Engineer: The target is a DUF3630 family protein from Pedobacter, possibly just one domain of it.

Target sequence: MAIYFKNEIPVVTIIHQIEKFLGESGFKSVLDYKEITLYVYDTADKAVLSIRFWLEGVEYKKLYADTAPEIDKLYNDIEHIILEY

Starting 90-residue minibinder: NAVERFLRAIKNLPPEDRREAEIYQLFFERVANQVRKKAKAGGLTKKDRREAKRAVRFLKEHLETIFREKGYSHLLKDVEALFSGFLNSN

Modelled complex:
């Protein structure tokens, strides 16, 4: 899924906001600097979401088709964060 | 090279500030590599080059703003050096 920013925004600020939100929500995340991709892990340390950052937007997807409802909610919450920019 | 010099210049920044500067540098390298790859394939247009320069100028200006705001004005010459080869090319 590709999401484009509404305005010219410092993409690094969005990365920080998402990382902060994930920490407050109790989800572990790791930024891969090589691909500028944030991987989100569930409580079993399984990577469940990936968020690849570009200057003009993000490529954002679930890593598994059948995710728990809490991961589906997290997916939607992150989308709303991105769309506010 | 300019990237290596830039990474050395920011080496001793507080970790969060260094991380942020490194992310701007990584986005720059991504744009520069995309342009280089498309040029080798023979498909690089004037529009492509103009859009890439706009994107790189955006990165430079935001990093400069952050360094000014955080009191790192002594590093602005290193930001200029990082981006100048790409921005001044034709």
């Amino acid at each position: 899924m590709a999401i484009y920013f509404k305005n010219e925004i410092p993409v690094v600020t969005i990365i920080h906001q998402i990382e902060k939100f994930l920490g407050e929500s109790g989800f572990k995340s790791v930024l891969d600097y090589k691909e500028i991709t944030l991987y989100v892990y569930d409580t079993a340390d399984k990577a469940v979401l990936s968020i690849r950052f570009w200057l003009e937007g993000v490529e954002y997807k679930k890593l598994y088709a059948d995710t728990a409802p809490e991961i589906d909610k997290l997916y939607n919450d992150i989308e709303h964060i991105i769309l506010e920019y | 090279n300019a990237v290596e010099r830039f990474l050395r210049a920011i080496k001793n920044l507080p970790p969060e500030d260094r991380r942020e500067a490194e992310i701007y540098q990584l986005f720059f390298e991504r744009v520069a590599n995309q342009v280089r790859k498309k040029a080798k394939a023979g498909g690089l247009t004037k529009k492509d080059r103009r859009e890439a320069k706009r994107a790189v100028r955006f990165l430079k200006e935001h990093l400069e703003t952050i360094f000014r705001e955080k009191g790192y004005s002594h590093l602005l010459k290193d930001v200029e050096a990082l981006f100048s080869g790409f921005l001044n090319s034709n």

What does the site look like?

Analyst: It combines a helix bearing V11, V12, I15 and H16, strands bearing L31, I36, F53 and W54, and loop residues including E8, Y33, L55 and E56. The binder faces it with its second and third helices. Structures and shifts in binding alike come from computed predictions for each variant, not from measurements.

Engineer: The first trial is R19E+F27I, both in the binder's second helix. R19 forms a salt bridge with target E19 and hydrogen-bonds to target Y33. F27 lies against target V11, I36, F53, W54 and L55. What happens?

Analyst: The pair is predicted to weaken binding, and no reliable pose emerges. Glutamate could repel target E19, and isoleucine may underfill the ring's space.

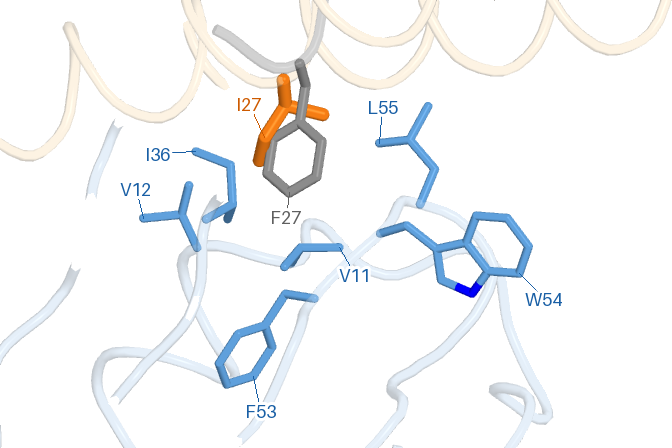
F27I beside target V11, I36, F53 and W54, with the old side chain gray, the new one orange and target residues blue, as in all the close-ups. Only one of the repeated predictions is pictured each time, with dashes for its possible hydrogen bonds; the discussion ignores those that don't recur across predictions.

Engineer: What about R19L+E20D? Binder R19 has those polar contacts, and its neighbor E20 rests on target V12.

Analyst: Predicted binding stays about level, so the start remains the working design. The placement is uncertain, leaving no contacts to interpret.

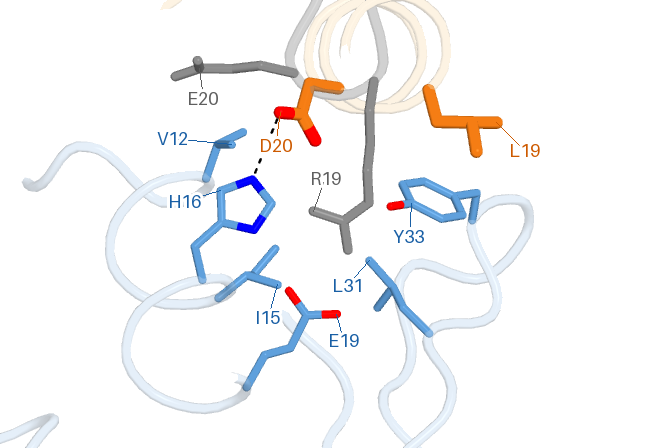
R19L+E20D near target V12, H16, E19 and Y33.

Engineer: And R30E+F58G? Binder R30 hydrogen-bonds to the backbone of target E35 and F53 and lies along I36 and W54. F58, in the third helix, covers target E8 and I9.

Analyst: This is predicted to weaken binding, with no dependable pose. Glutamate cannot donate those hydrogen bonds, while glycine removes a ring and may loosen the helix. Either could matter.

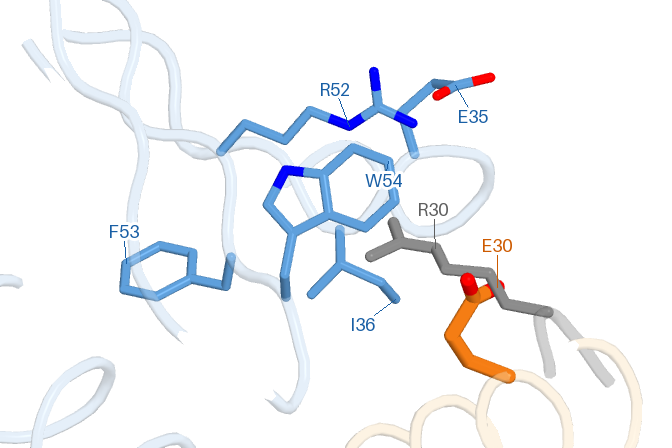
R30E near target E35, I36, F53 and W54.

Engineer: F27H+F58M changes two binder rings, one among target V11, I36 and F53, the other over E8 and I9. How does it fare?

Analyst: Weaker binding is predicted, and the pose is unresolved. Polar histidine may suit the greasy patch poorly, though the methionine's effect cannot be separated.

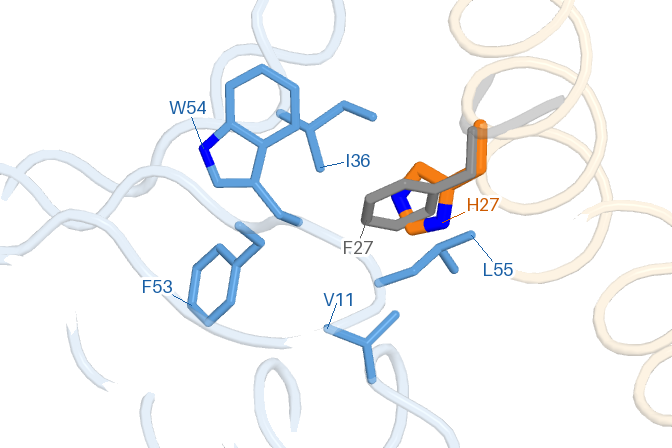
F27H laid onto the earlier design's pose, with target V11, I36, F53 and W54.

Engineer: What does E20D do alone, shortening the binder side chain that rests on target V12?

Analyst: It is predicted to strengthen binding and enters the working design. D20 keeps V12 and hydrogen-bonds to target H16, probably because the shorter chain positions its carboxylate well. Binder I23 also reaches target I15, and Y24 reaches V11. In hindsight, R19L may have canceled this benefit earlier.

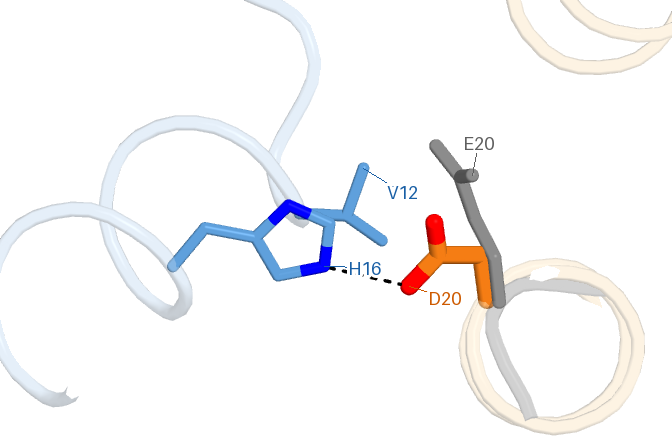
E20D with target V12 and H16.

Engineer: Next is I23L+V31A. Binder I23 touches target V12, I15 and L31, while binder V31 just grazes target L55.

Analyst: Together they are predicted to strengthen binding, and both stay. L23 trades target I15 for Y33, and A31 still only grazes L55. Binder F27 gains V12 and I15, and D20 settles against H16, though Y24 loses V11. Leucine's shape may let the helix seat better, but the alanine could contribute.

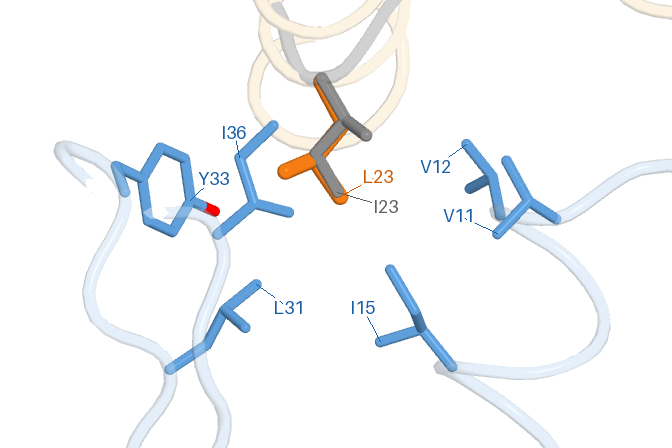
I23L among target V12, I15, L31 and Y33.

Engineer: How about L23A+L59F? Binder L23 sits against target V12, L31 and Y33, and L59 against target L55.

Analyst: Binding is predicted to weaken sharply, without a trustworthy pose. Alanine could leave a hollow, and phenylalanine could crowd L55.

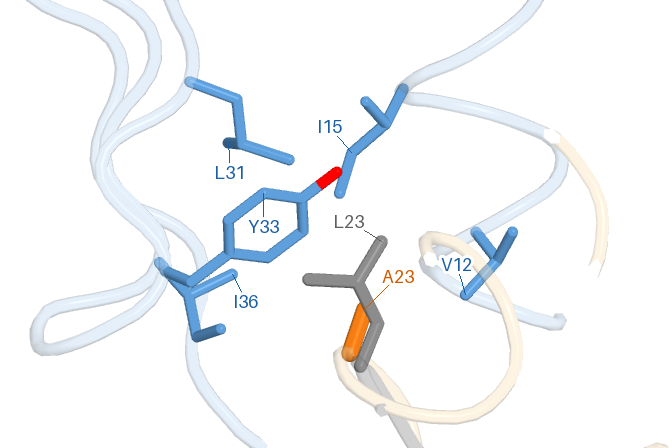
L23A with target V12, L31 and Y33.

Engineer: And L23V alone, replacing that same binder leucine?

Analyst: That is predicted to weaken binding greatly. V23 keeps only target V12, and binder F27 loses V12 and I15, although R19 picks up target L31. Valine seems too short to span this hydrophobic patch.

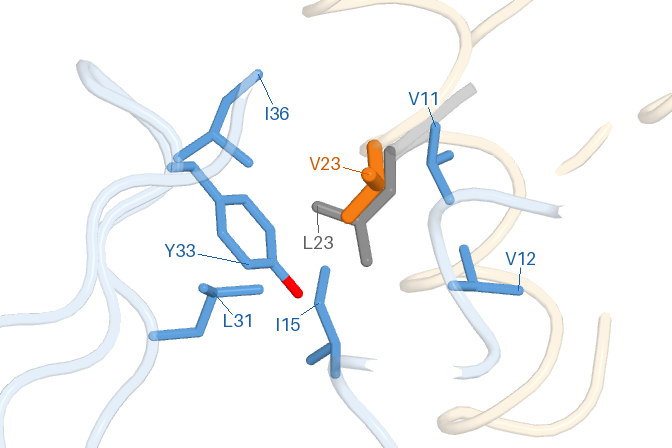
L23V with target V12, I15, L31 and Y33.

Engineer: Then comes R19N+I66F. In the working design, binder R19 simply leans on target Y33. I66, in the third helix, has no lasting target contact.

Analyst: The prediction is stronger binding, and both changes carry forward. N19 still leans on Y33, and F66 makes no consistent contact either. The contacts don't explain the gain or show which change supplies it.

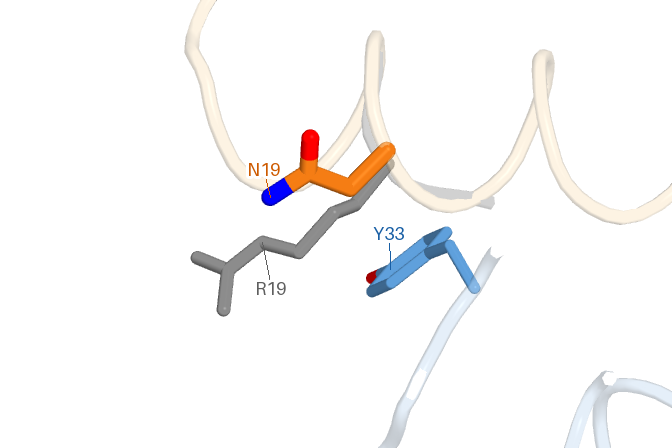
R19N beside target Y33.

Engineer: What about R30V+A55E? Binder R30 bonds to the backbone of target E35 and F53, and binder A55 brushes target E8 and L55.

Analyst: A large weakening of binding is predicted. V30 loses the hydrogen bonds and merely skims I36, while E55 puts negative charge near target E56. Binder Q34 loses target W54, though E22 gains Y33. Lost bonds and repulsion probably both contribute.

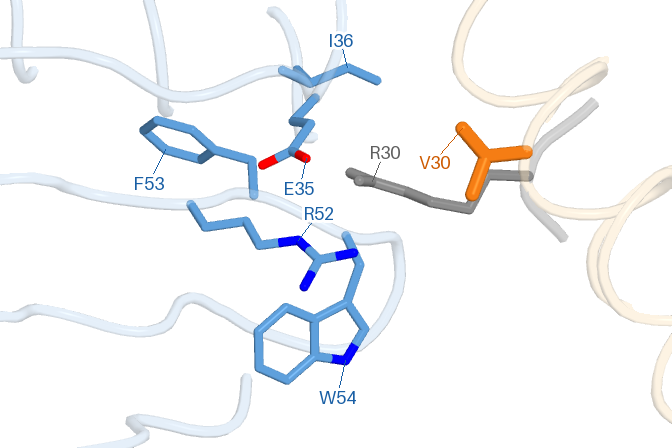
R30V with target E35, I36, F53 and W54.

Engineer: And R30P alone? Besides those backbone bonds, the binder's arginine lies along target I36 and W54, close to the like charge of R52.

Analyst: It is predicted to weaken binding severely. P30 holds no stable contact. Binder F27, Q34 and R54 also lose target L55, W54 and E8, respectively. Proline likely distorts the helix as well as removing the arginine's bonds.

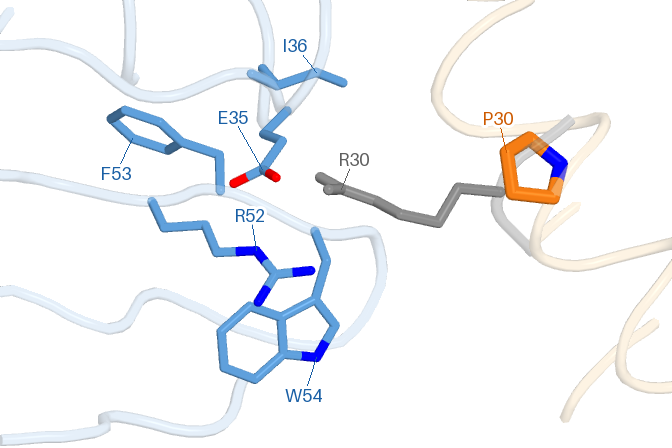
R30P with target E35, I36, R52, F53 and W54.

Engineer: Next, F27Q+L59I. Binder F27 now touches target V11, V12, I15, I36, F53, W54 and L55, and L59 also meets L55.

Analyst: Predicted binding is far weaker, with no clear pose. Polar glutamine is a plausible cause in such hydrophobic surroundings, but L59I may share the cost.

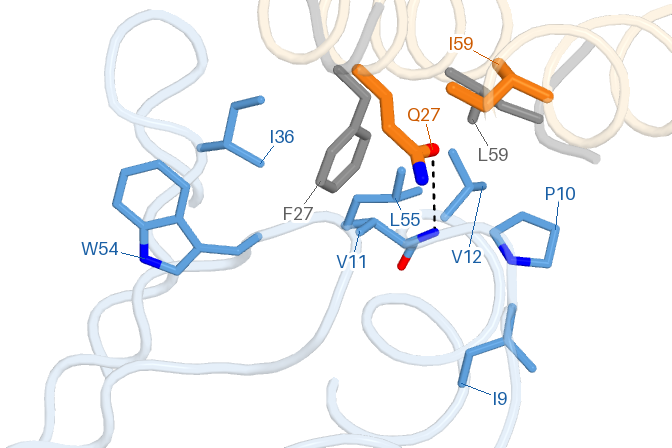
F27Q+L59I near target V11, I36, W54 and L55.

Engineer: What of D20E+L23R? Binder D20 touches target V12 and hydrogen-bonds to H16, while L23 meets target V12, L31 and Y33.

Analyst: These are predicted to weaken binding substantially, and the binder has no settled position. Glutamate undoes the earlier gain, and arginine presumably forces a charge into a nonpolar patch.

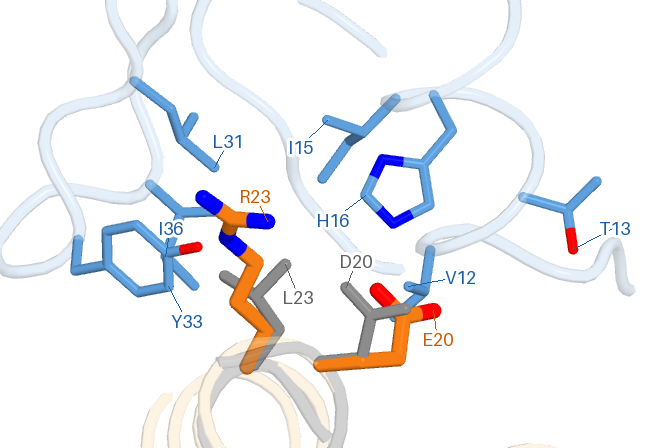
D20E+L23R laid onto the earlier design's pose, with target V12, H16, L31 and Y33.

Engineer: And D20E+L23F, replacing the same two binder residues?

Analyst: Much weaker binding is predicted here too, again without a reliable pose. Phenylalanine is hydrophobic but may be too bulky. With D20E alongside it, that remains an inference.

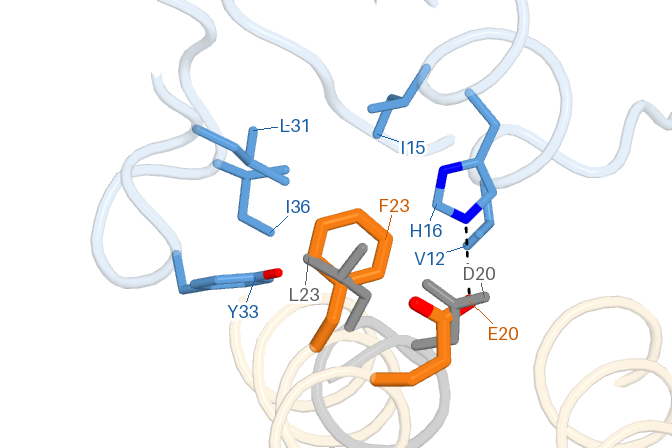
D20E+L23F with target V12, H16, L31 and Y33.

Engineer: Q34R lies further along the binder's second helix, where the glutamine rests on target W54. What does it do?

Analyst: It is predicted to strengthen binding and joins the working design. R34 keeps W54 and adds a salt bridge with target E56. Arginine likely suits the spot because its long chain can lie on the ring while its charged tip reaches the acid.

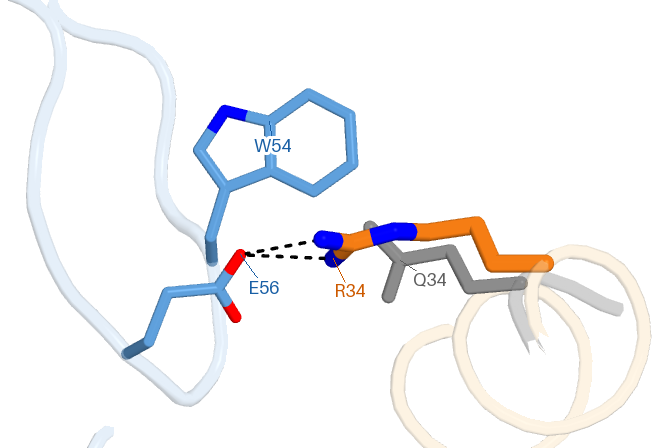
Q34R with target W54 and E56.

Engineer: How about N33K+H62Q? Binder N33 has no regular target contact, and H62, in the third helix, touches target P10.

Analyst: Binding is predicted to strengthen, so both are kept. K33 forms no lasting contact and Q62 still touches P10, which leaves the gain unexplained.

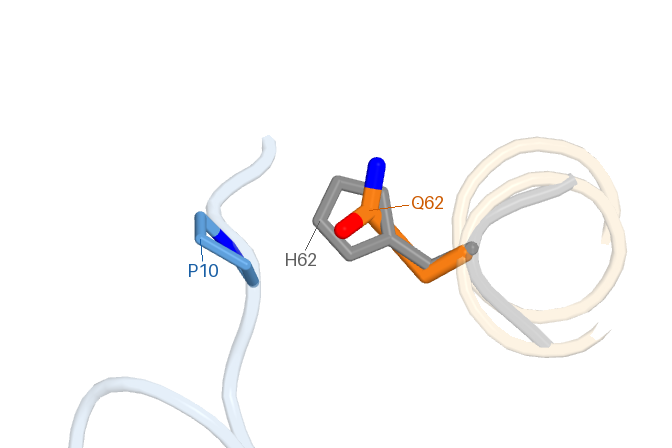
H62Q beside target P10.

Engineer: And R30A+L59E? Binder R30 still bonds to the backbone of target E35 and F53, and L59 lies against target L55.

Analyst: The pair is predicted to weaken binding heavily. A30 loses steady contact, and E59 meets target V11 instead of L55. Binder A31 gains L55, but F27 loses V12. Missing hydrogen bonds and an acid against a nonpolar surface could both be responsible.

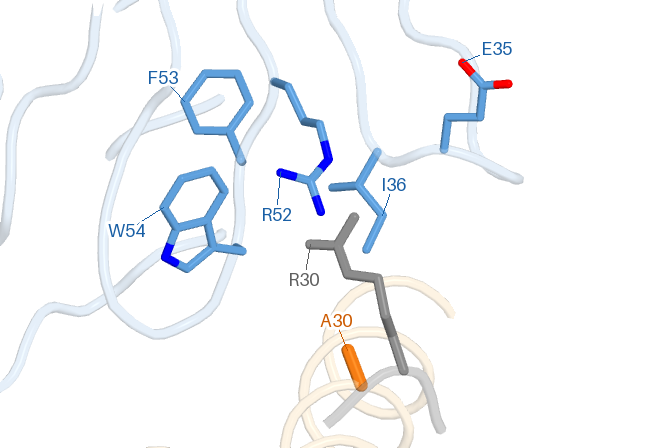
R30A with target E35, I36, F53 and W54.

Engineer: What about Y24I+R34I? Binder Y24 rests on target V12, and R34 lies on target W54 while pairing with E56.

Analyst: The prediction is a steep weakening of binding. The isoleucines keep V12 and W54, but the salt bridge disappears. Binder F27, R54 and A55 lose target V12, E8 and L55, respectively, although Q62 gains hydrogen bonds to the backbone of target I9 and V11. The lost charge pair probably matters, though Y24I may too.

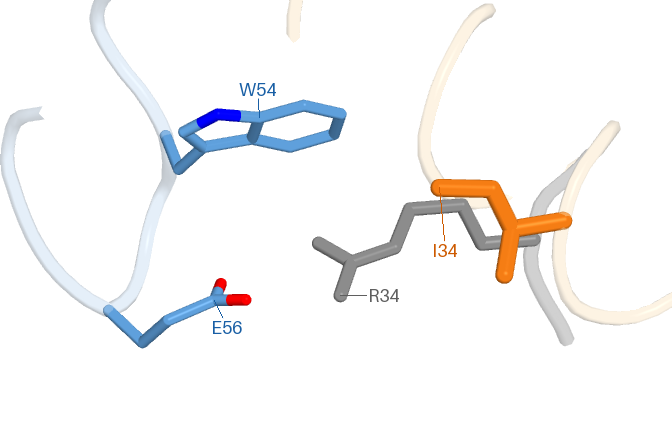
R34I with target W54 and E56.

Engineer: Which design comes out best overall?

Analyst: The working design, carrying R19N+E20D+I23L+V31A+N33K+Q34R+H62Q+I66F. It is predicted to bind far more strongly than the start, with a confidently modelled interface.

Final sequence: NAVERFLRAIKNLPPEDRNDAELYQLFFERAAKRVRKKAKAGGLTKKDRREAKRAVRFLKEQLETFFREKGYSHLLKDVEALFSGFLNSN

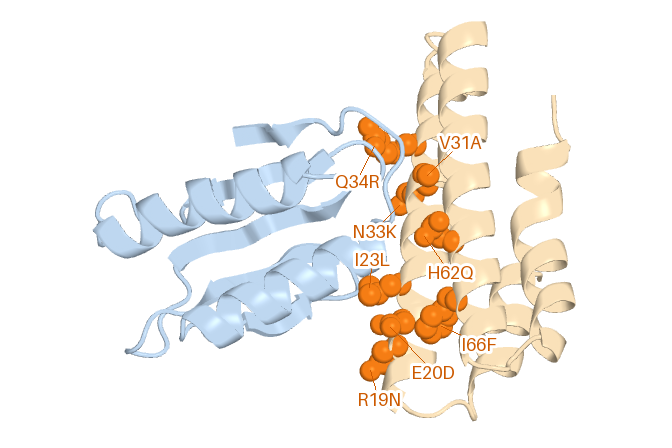
The whole final complex, with the target pale blue, the binder pale orange and side chains that differ from the start as orange spheres.

Engineer: So what does this target want from a binder?

Analyst: The predictions favor a hydrophobic center on the binder's second helix. Leucine at 23 spans target V12, L31 and Y33, L26 covers Y33 and I36, and phenylalanine at 27 fills the patch around V11, I36 and F53. F27 is only ever replaced alongside another change, so its case is less direct.

Around that center, they favor polar side chains of suitable reach: aspartate at 20 for target H16, arginine at 30 for the backbone of E35 and F53, and arginine at 34 for W54 and E56. On the third helix, binder F58 and L59 add nonpolar cover over target I9, P10 and L55. The kept changes at binder positions 19, 31, 33, 62 and 66 are never isolated, so their individual value is unknown.

The predictions argue against shortening binder position 23 or putting proline at 30. From paired changes, they also caution against bulk or charge at 23, smaller or polar residues at 27, losing either of those arginines, and acids at binder positions 55 and 59.